Nanobody design against a bacterial Rrf2 family regulator

The target was a bacterial transcriptional regulator of the Rrf2 family, possibly one domain of a larger protein. Its site consisted of short strands and neighbouring loops, where hydrophobic side chains lay among lysines and arginines.

Target sequence: MSNIIKISEAASMAIHAMVFLAGESGRIVPSREIATTLRSSEAHLSKVMQRLAKAGLVSSMRGPKGGFVLKRSAREISLLEVYEAIEGRLEETKCLLGQPICHGGRCIFGDLLKQVDQQTREYLSRNMLSDLVSVFEG

Starting nanobody, 118 residues: QVQLQESGGGLVQAGGSLRLSCAASGTTFSIYLMGWYRQAPGKERELVAGITTGDVTFYADSVKSRFTISRDNAKNTVYLQMNSLKPEDTAVYYCAAYKTGYSDPKYWGQGTQVTVSS

A model of the two together, with the target as the first chain:
Amino acid sequence: MSNIIKISEAASMAIHAMVFLAGESGRIVPSREIATTLRSSEAHLSKVMQRLAKAGLVSSMRGPKGGFVLKRSAREISLLEVYEAIEGRLEETKCLLGQPICHGGRCIFGDLLKQVDQQTREYLSRNMLSDLVSVFEG
Amino acid sequence: QVQLQESGGGLVQAGGSLRLSCAASGTTFSIYLMGWYRQAPGKERELVAGITTGDVTFYADSVKSRFTISRDNAKNTVYLQMNSLKPEDTAVYYCAAYKTGYSDPKYWGQGTQVTVSS
């Protein structure tokens, strides 16, 4: 699946996992339960959760009753922080070709790339995990 | 190099309360996820409650709303307030400290007995 917005499958999974954990505050959530909820393999989820743990966003607990918890309050973690834990810093896209071939004049896309990047950053930074916990209700 | 010492256990009637304390020595307490585990006779040791380095708390379903974990980093102490105790809560309670990341608890206390009579 391709997107005009730079959100990889891994970043999307990370964001959904973190919002799910935010809604399950107060308990350890097993890896299998997260994987089932996201309709993903445990192997793929494990790689994403390891990166989130390395970034200090979750704590993992081993054993048959183990799983994951948020390391910090859901009110303090933005979607941008989760995105950047997976993708690295969100930066402006200057050219879709990677290397400009234009002669320094107008870009064929005008300001579209800048506007998309700015709106994406603004949306991700203003939305905290706690704002989004109702997504998994019902 | 980290030593954990539990206190506050004892005998209590069902419906009663106890407060467990776990004092840590030998390191900076605030860098560890701290937990309380318990082990009843004939059963495996199980997590009861935990608190992250960011003060997020979590509980086993069996004790949720009855038990409260807290920590005082200045005193290097973690507490477990146990209310509305039931005979099923009878166990040896262990304090544990997790090194950050992905492992089992690195340090364990010696345990304190909690006995709840009916």

Residues were numbered sequentially along each chain, without an antibody numbering scheme. All structures were computed, and every effect on binding was inferred from those models rather than measured. Each trial was built on the best design so far, called the baseline, and compared with it.

At the start, the binder's CDR2 met two stretches of the target. Its Phe58 lay against target Gly26, Arg27, Ile28, Met61 and Val69, with Tyr59 hydrogen bonded to target Gly26, while Thr52 and Val56 sat by target Lys71. In the framework, Glu46 formed a salt bridge with target Lys65, and Leu47 touched target Ile28.

1. The first trial changed the binder's glycine 54 to asparagine, tyrosine 98 to tryptophan and tyrosine 102 to phenylalanine. Gly54, in CDR2, had grazed target Lys71. In CDR3, Tyr98 had rested on target Met61 and Tyr102 had brushed target Ser60. From what the model said, the combination likely diminished binding greatly. No reliable complex emerged, so there were no new contacts to read and no single mutation to blame.

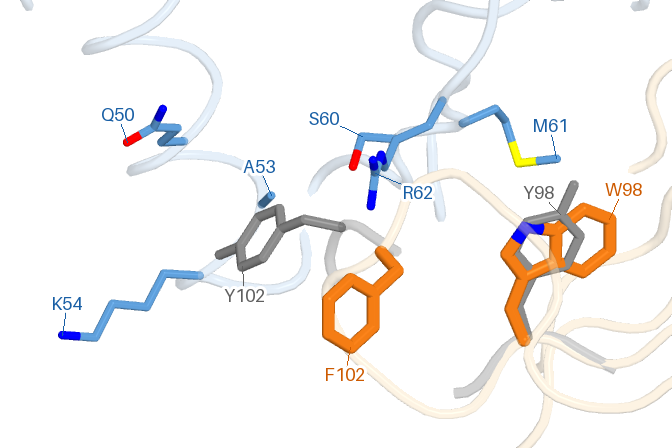
Tyrosine 102 to phenylalanine and tyrosine 98 to tryptophan, superposed near target Ser60, Met61 and Arg62, with old side chains gray, new ones orange and target residues blue. Here and below, any dashes link polar atoms that lie close in one sampled model; some don't hold up in repeat predictions, and the text doesn't count them.

2. Threonine 53 to serine and glycine 54 to aspartate altered CDR2 residues at the edge of target Lys71, and tyrosine 98 to tryptophan again enlarged the ring against target Met61. All told, the variant was predicted to bind far more weakly, and its placement was uncertain. Tryptophan may have been too bulky beside Met61, but both trials containing it had also replaced Gly54.

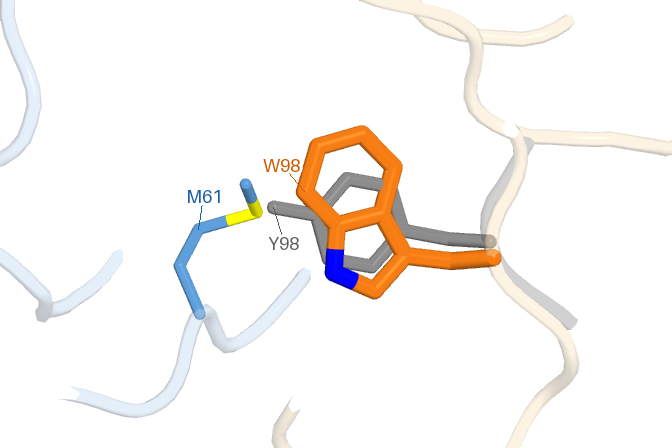
Tyrosine 98 to tryptophan, superposed beside target Met61.

3. Threonine 52 to tyrosine was tested alone. This CDR2 threonine had leaned on target Lys71 and hydrogen bonded to its backbone. Predicted affinity fell sharply, and the model could not settle on a complex. A short side chain holds its hydroxyl close to the main chain; tyrosine probably put the hydroxyl out of position and added a ring with no room to fit.

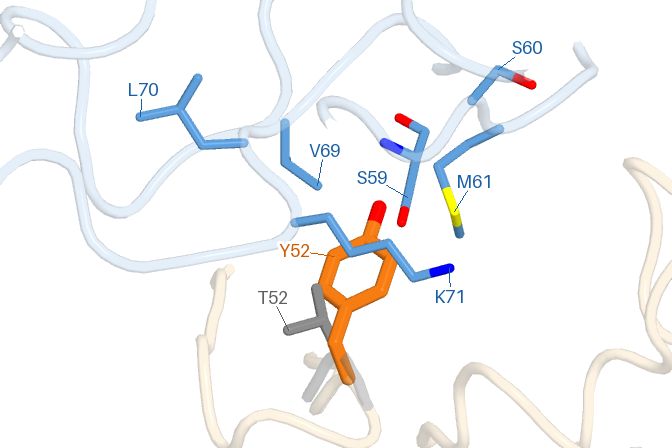
Threonine 52 to tyrosine, superposed near target Val69, Leu70 and Lys71.

4. This trial combined glycine 54 to leucine, tyrosine 59 to phenylalanine and serine 103 to arginine. Gly54 had skimmed target Lys71, Tyr59 had bonded backbone to backbone with target Gly26, and Ser103 in CDR3 had just reached target Arg62. Probably, the mutations left the binder holding the target much less tightly, with no dependable pose predicted. Phenylalanine could in principle keep a backbone bond, so bulk at position 54 or positive charge beside Arg62 seemed likelier causes.

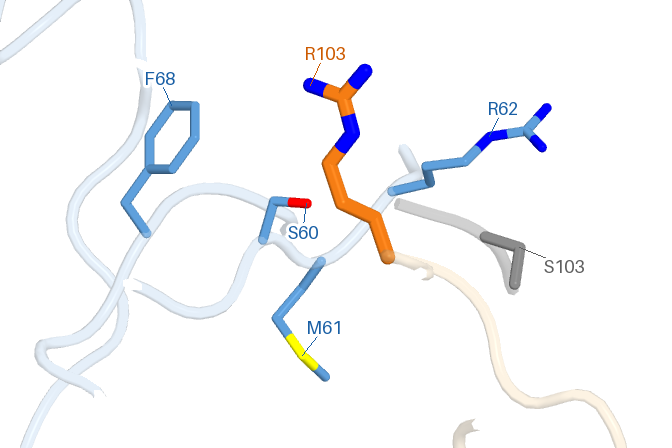
Serine 103 to arginine, superposed near target Ser60, Met61 and Arg62.

5. Serine 103 to alanine removed only a hydroxyl from a residue in marginal contact with target Arg62. From what the model said, this likely diminished binding, and the variant could not be placed with confidence. So faint a contact did not explain the loss. The hydroxyl may have helped shape CDR3.

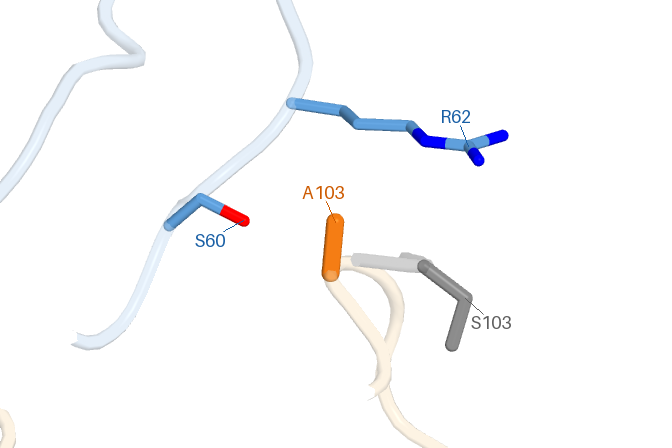
Serine 103 to alanine, with target Ser60 and Arg62.

6. Leucine 33 to valine shortened the CDR1 side chain that lay against target Met61. All told, the valine variant was expected to bind far more weakly, and it gave no trustworthy complex. Valine is also hydrophobic, so shape was the likely issue: it is shorter and branches next to the backbone, and it may have fitted the methionine less well.

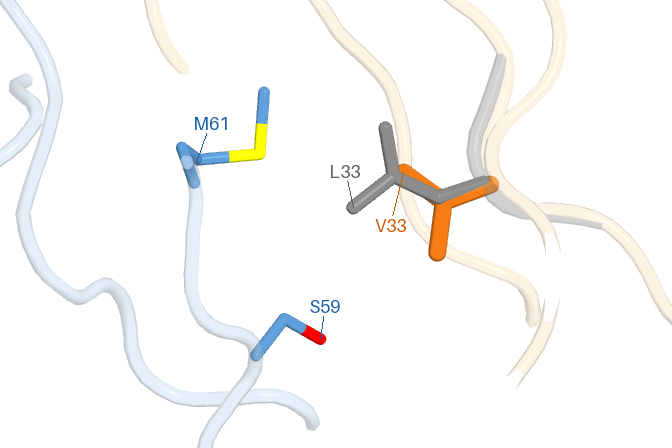
Leucine 33 to valine, superposed near target Ser59 and Met61.

7. Methionine 34 to threonine in CDR1 came with tyrosine 98 to leucine and threonine 100 to serine in CDR3. Of the old residues, only Tyr98 had a consistent partner, target Met61. Predicted affinity went up, and all three mutations entered the baseline. Leu98 kept the Met61 contact, and Ser100 hydrogen bonded to the backbone of target Ser60. The binder's Gly101 gained backbone hydrogen bonds with target Ser60 and Arg62, while Leu47 left target Ile28 and Thr34 made no lasting contact. Smaller side chains may have let CDR3 settle against the target strand, though no mutation was isolated.

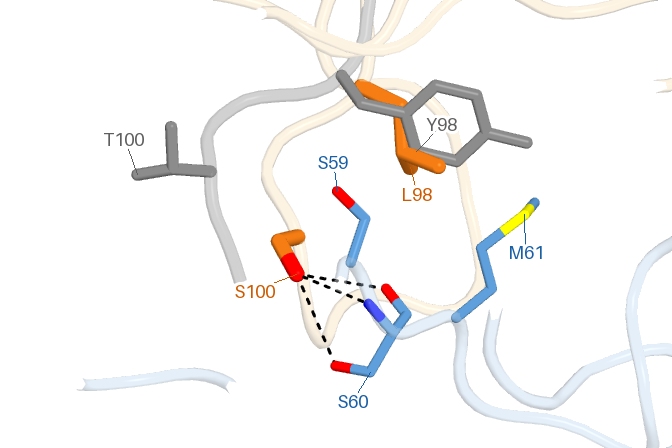
Threonine 100 to serine and tyrosine 98 to leucine, superposed near target Ser59, Ser60 and Met61.

8. Threonine 53 to tryptophan and aspartate 55 to glutamine changed CDR2 residues that grazed target Lys71, and serine 103 to tryptophan replaced a residue now resting on target Arg62. Probably, these left the binder attached much less tightly, and the predicted placement was unreliable. Two large indole rings in place of small side chains could have crowded the interface, and a negative charge near Lys71 was also gone.

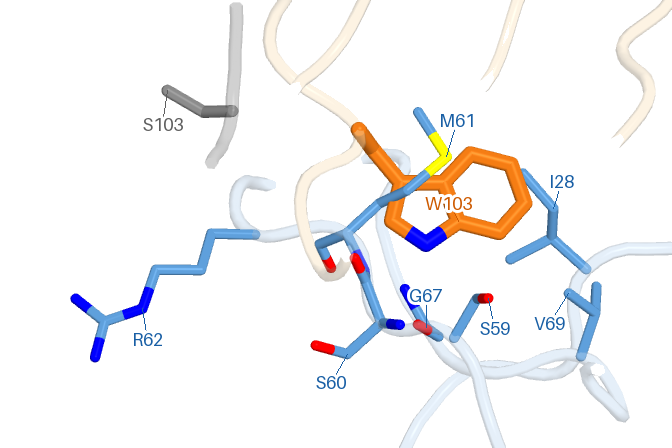
Serine 103 to tryptophan, superposed near target Ser60, Met61 and Arg62.

9. Tyrosine 102 to aspartate changed a CDR3 residue whose backbone now hydrogen bonded to that of target Arg62. From what the model said, the mutation likely enhanced binding, and it joined the baseline. Asp102 made the same backbone bond and nothing new, so the contacts left the gain unexplained. Negative charge may have suited this basic surface, although no salt bridge to Asp102 appeared.

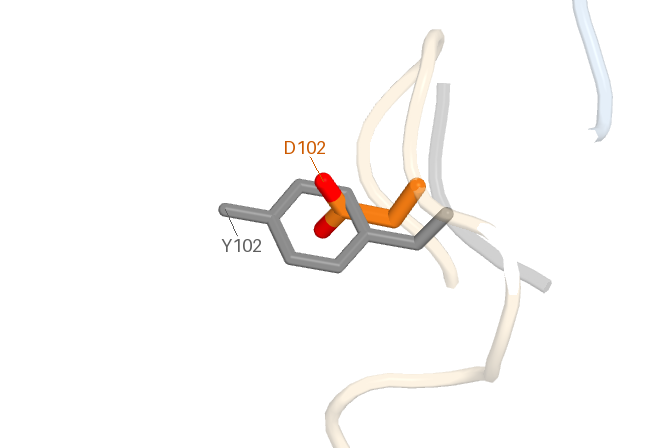
Tyrosine 102 to aspartate, with no target residue near enough to draw.

10. Isoleucine 31 to arginine in CDR1 was combined with lysine 99 to glutamate and glycine 101 to aspartate in CDR3. Ile31 and Lys99 had no regular partners, whereas Gly101 had made backbone hydrogen bonds with target Ser60 and Arg62. All told, the variant was predicted to bind more strongly, and it became the baseline. Arg31 and Glu99 stayed out of steady contact, and Asp101 merely brushed target Val58 and Ser60. The hydrogen bonds from binder positions 100 to 102 disappeared, while the original salt bridge between binder Glu46 and target Lys65 returned. A more acidic CDR3 may have complemented the site, but the credit belonged to the group.

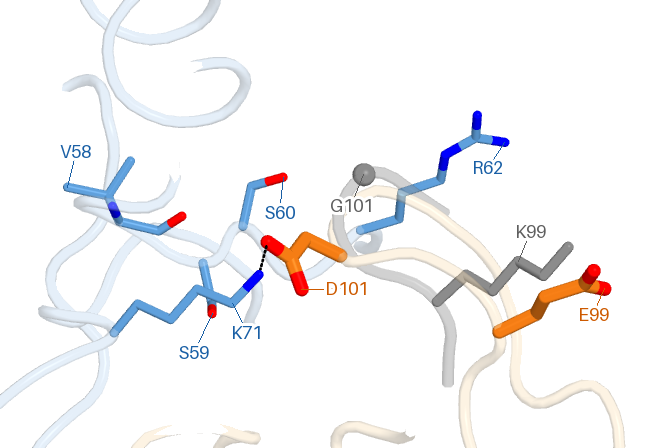
Glycine 101 to aspartate and lysine 99 to glutamate, with target Val58, Ser60, Arg62 and Lys71.

11. Glycine 54 to aspartate was now tested alone, where the glycine lightly touched target Lys71 and Arg72. Predicted affinity dropped steeply. Asp54 lay against Arg72 without a salt bridge, and the binder's Phe58 lost target Arg27. Variants with asparagine or leucine here had also fared poorly, which suggested that CDR2 needed glycine's small size or backbone freedom, even beside basic residues.

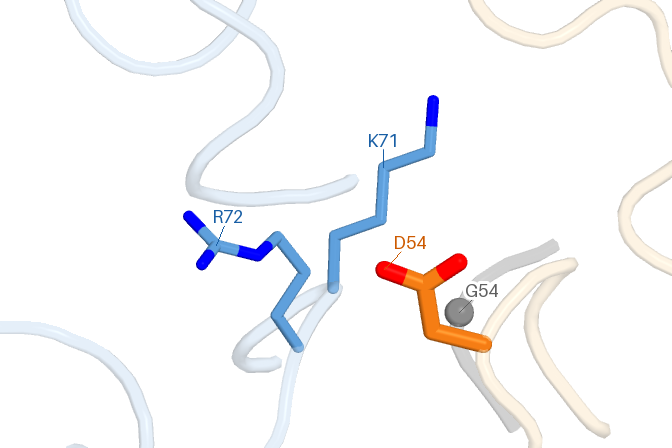
Glycine 54 to aspartate, with target Lys71 and Arg72.

12. Threonine 57 to isoleucine altered a CDR2 residue that skimmed target Gly26. Probably, the mutation left predicted binding about as tight as before, and it was not kept. Ile57 made the same faint contact. The binder's Leu47 regained target Ile28, and Ser103 touched target Ser60 and formed a backbone bond with target Arg62, all without clear benefit. Position 57 apparently contributed little directly.

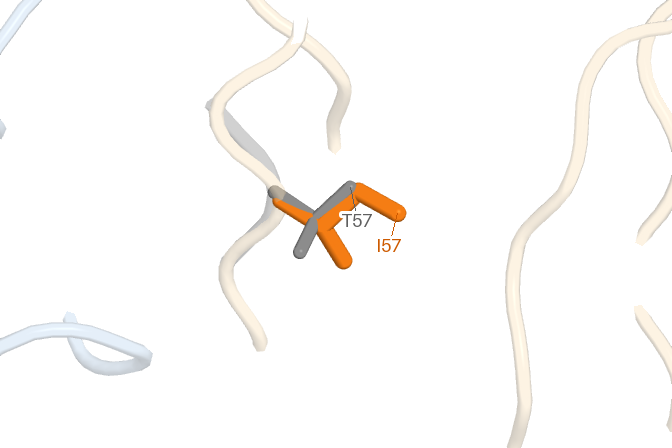
Threonine 57 to isoleucine, with no target residue within drawing range.

13. Valine 56 to aspartate, phenylalanine 58 to tyrosine and serine 103 to threonine came together. Val56 had lain against target Leu70, Lys71 and Arg72, Phe58 had filled its broad patch around target Ile28, Met61 and Val69, and Ser103 had grazed target Arg62. From what the model said, binding likely diminished greatly, and no credible pose remained. Burying a carboxylate or hydroxyl at a nonpolar contact costs hydration, a plausible reason here, though the threonine might also have contributed.

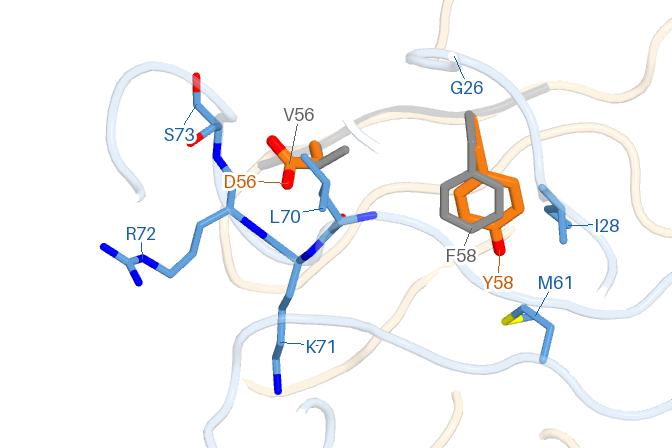
Phenylalanine 58 to tyrosine and valine 56 to aspartate, superposed near target Ile28, Met61, Leu70 and Lys71.

14. This trial changed threonine 57 to histidine, aspartate 101 to glutamine and serine 103 to aspartate. The old residues had only light contacts: Thr57 with target Gly26, Asp101 with target Val58 and Ser60, and Ser103 with target Arg62. All told, the variant was computed to bind more weakly. Asp103 hydrogen bonded to Ser60 and lay against Arg62 in a salt bridge, and His57 still grazed Gly26. However, Gln101 had no stable partner, and the binder's Phe58 lost target Arg27. The new polar bonds may not have repaid those losses or the removal of serine.

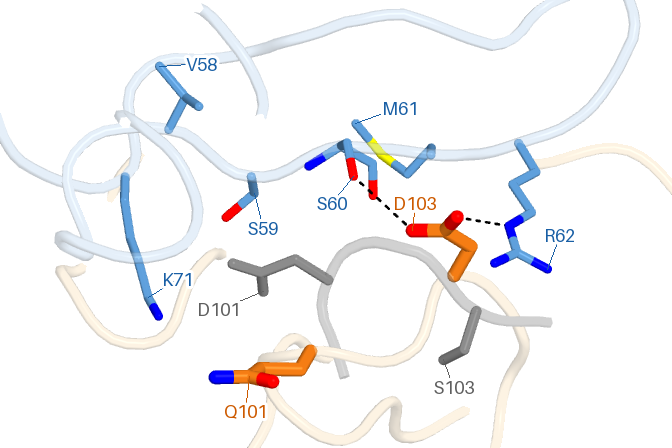
Serine 103 to aspartate and aspartate 101 to glutamine, with target Val58, Ser60 and Arg62.

15. Leucine 33 to isoleucine, glycine 54 to lysine and tyrosine 59 to tryptophan changed residues that, respectively, rested on target Met61, brushed target Lys71 and Arg72, and shared a backbone bond with target Gly26. Predicted affinity went down. Ile33 kept Met61, and Lys54 pressed against Lys71 and Arg72. Trp59 lay on target Gly26 and Arg27 and hydrogen bonded to the backbone of target Ser25, Gly26 and Ile28. The binder's Glu44 and Leu47 picked up target Pro64 and Ile28, but Glu46 touched Lys65 without its salt bridge, and Phe58 lost Arg27. Replacing Gly54 was again a likely cost, here perhaps compounded by like charges.

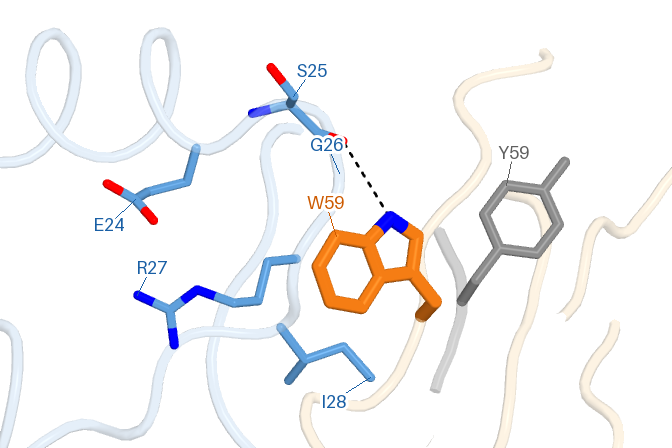
Tyrosine 59 to tryptophan, with target Ser25, Gly26, Arg27 and Ile28.

The best design overall was that of trial 10, carrying Arg31, Thr34, Leu98, Glu99, Ser100, Asp101 and Asp102. It was predicted to bind far better than the start, with moderate confidence in the modelled interface.

Final sequence: QVQLQESGGGLVQAGGSLRLSCAASGTTFSRYLTGWYRQAPGKERELVAGITTGDVTFYADSVKSRFTISRDNAKNTVYLQMNSLKPEDTAVYYCAALESDDSDPKYWGQGTQVTVSS

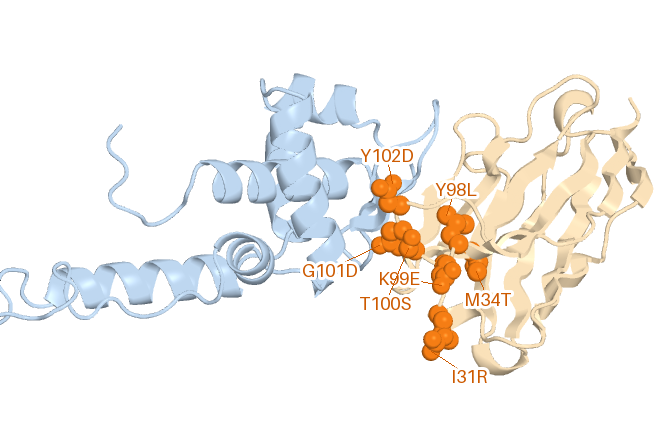
The whole final complex, with the target pale blue, the binder pale orange and side chains that differ from the start as orange spheres.

For this target, the predictions favored an interface carried mainly by an unchanged CDR2. That meant a nonpolar ring at binder position 58 over target Ile28, Met61 and Val69, a small hydrophobic residue at 56 by target Leu70 to Arg72, threonine at 52 for the backbone of target Lys71, and a backbone bond from 59 to target Gly26. Leucine at 33 against target Met61 and glutamate at 46 opposite target Lys65 completed it. The predictions also favored a more acidic CDR3 with fewer large rings, although only Asp102 was isolated as a gain.

They argued against replacing the binder's Gly54 or Ser103, enlarging Thr52 or shortening Leu33. Less certainly, they disfavored tryptophan at 98 and added polarity at 56 and 58. Extra contacts alone were no guarantee of stronger predicted binding.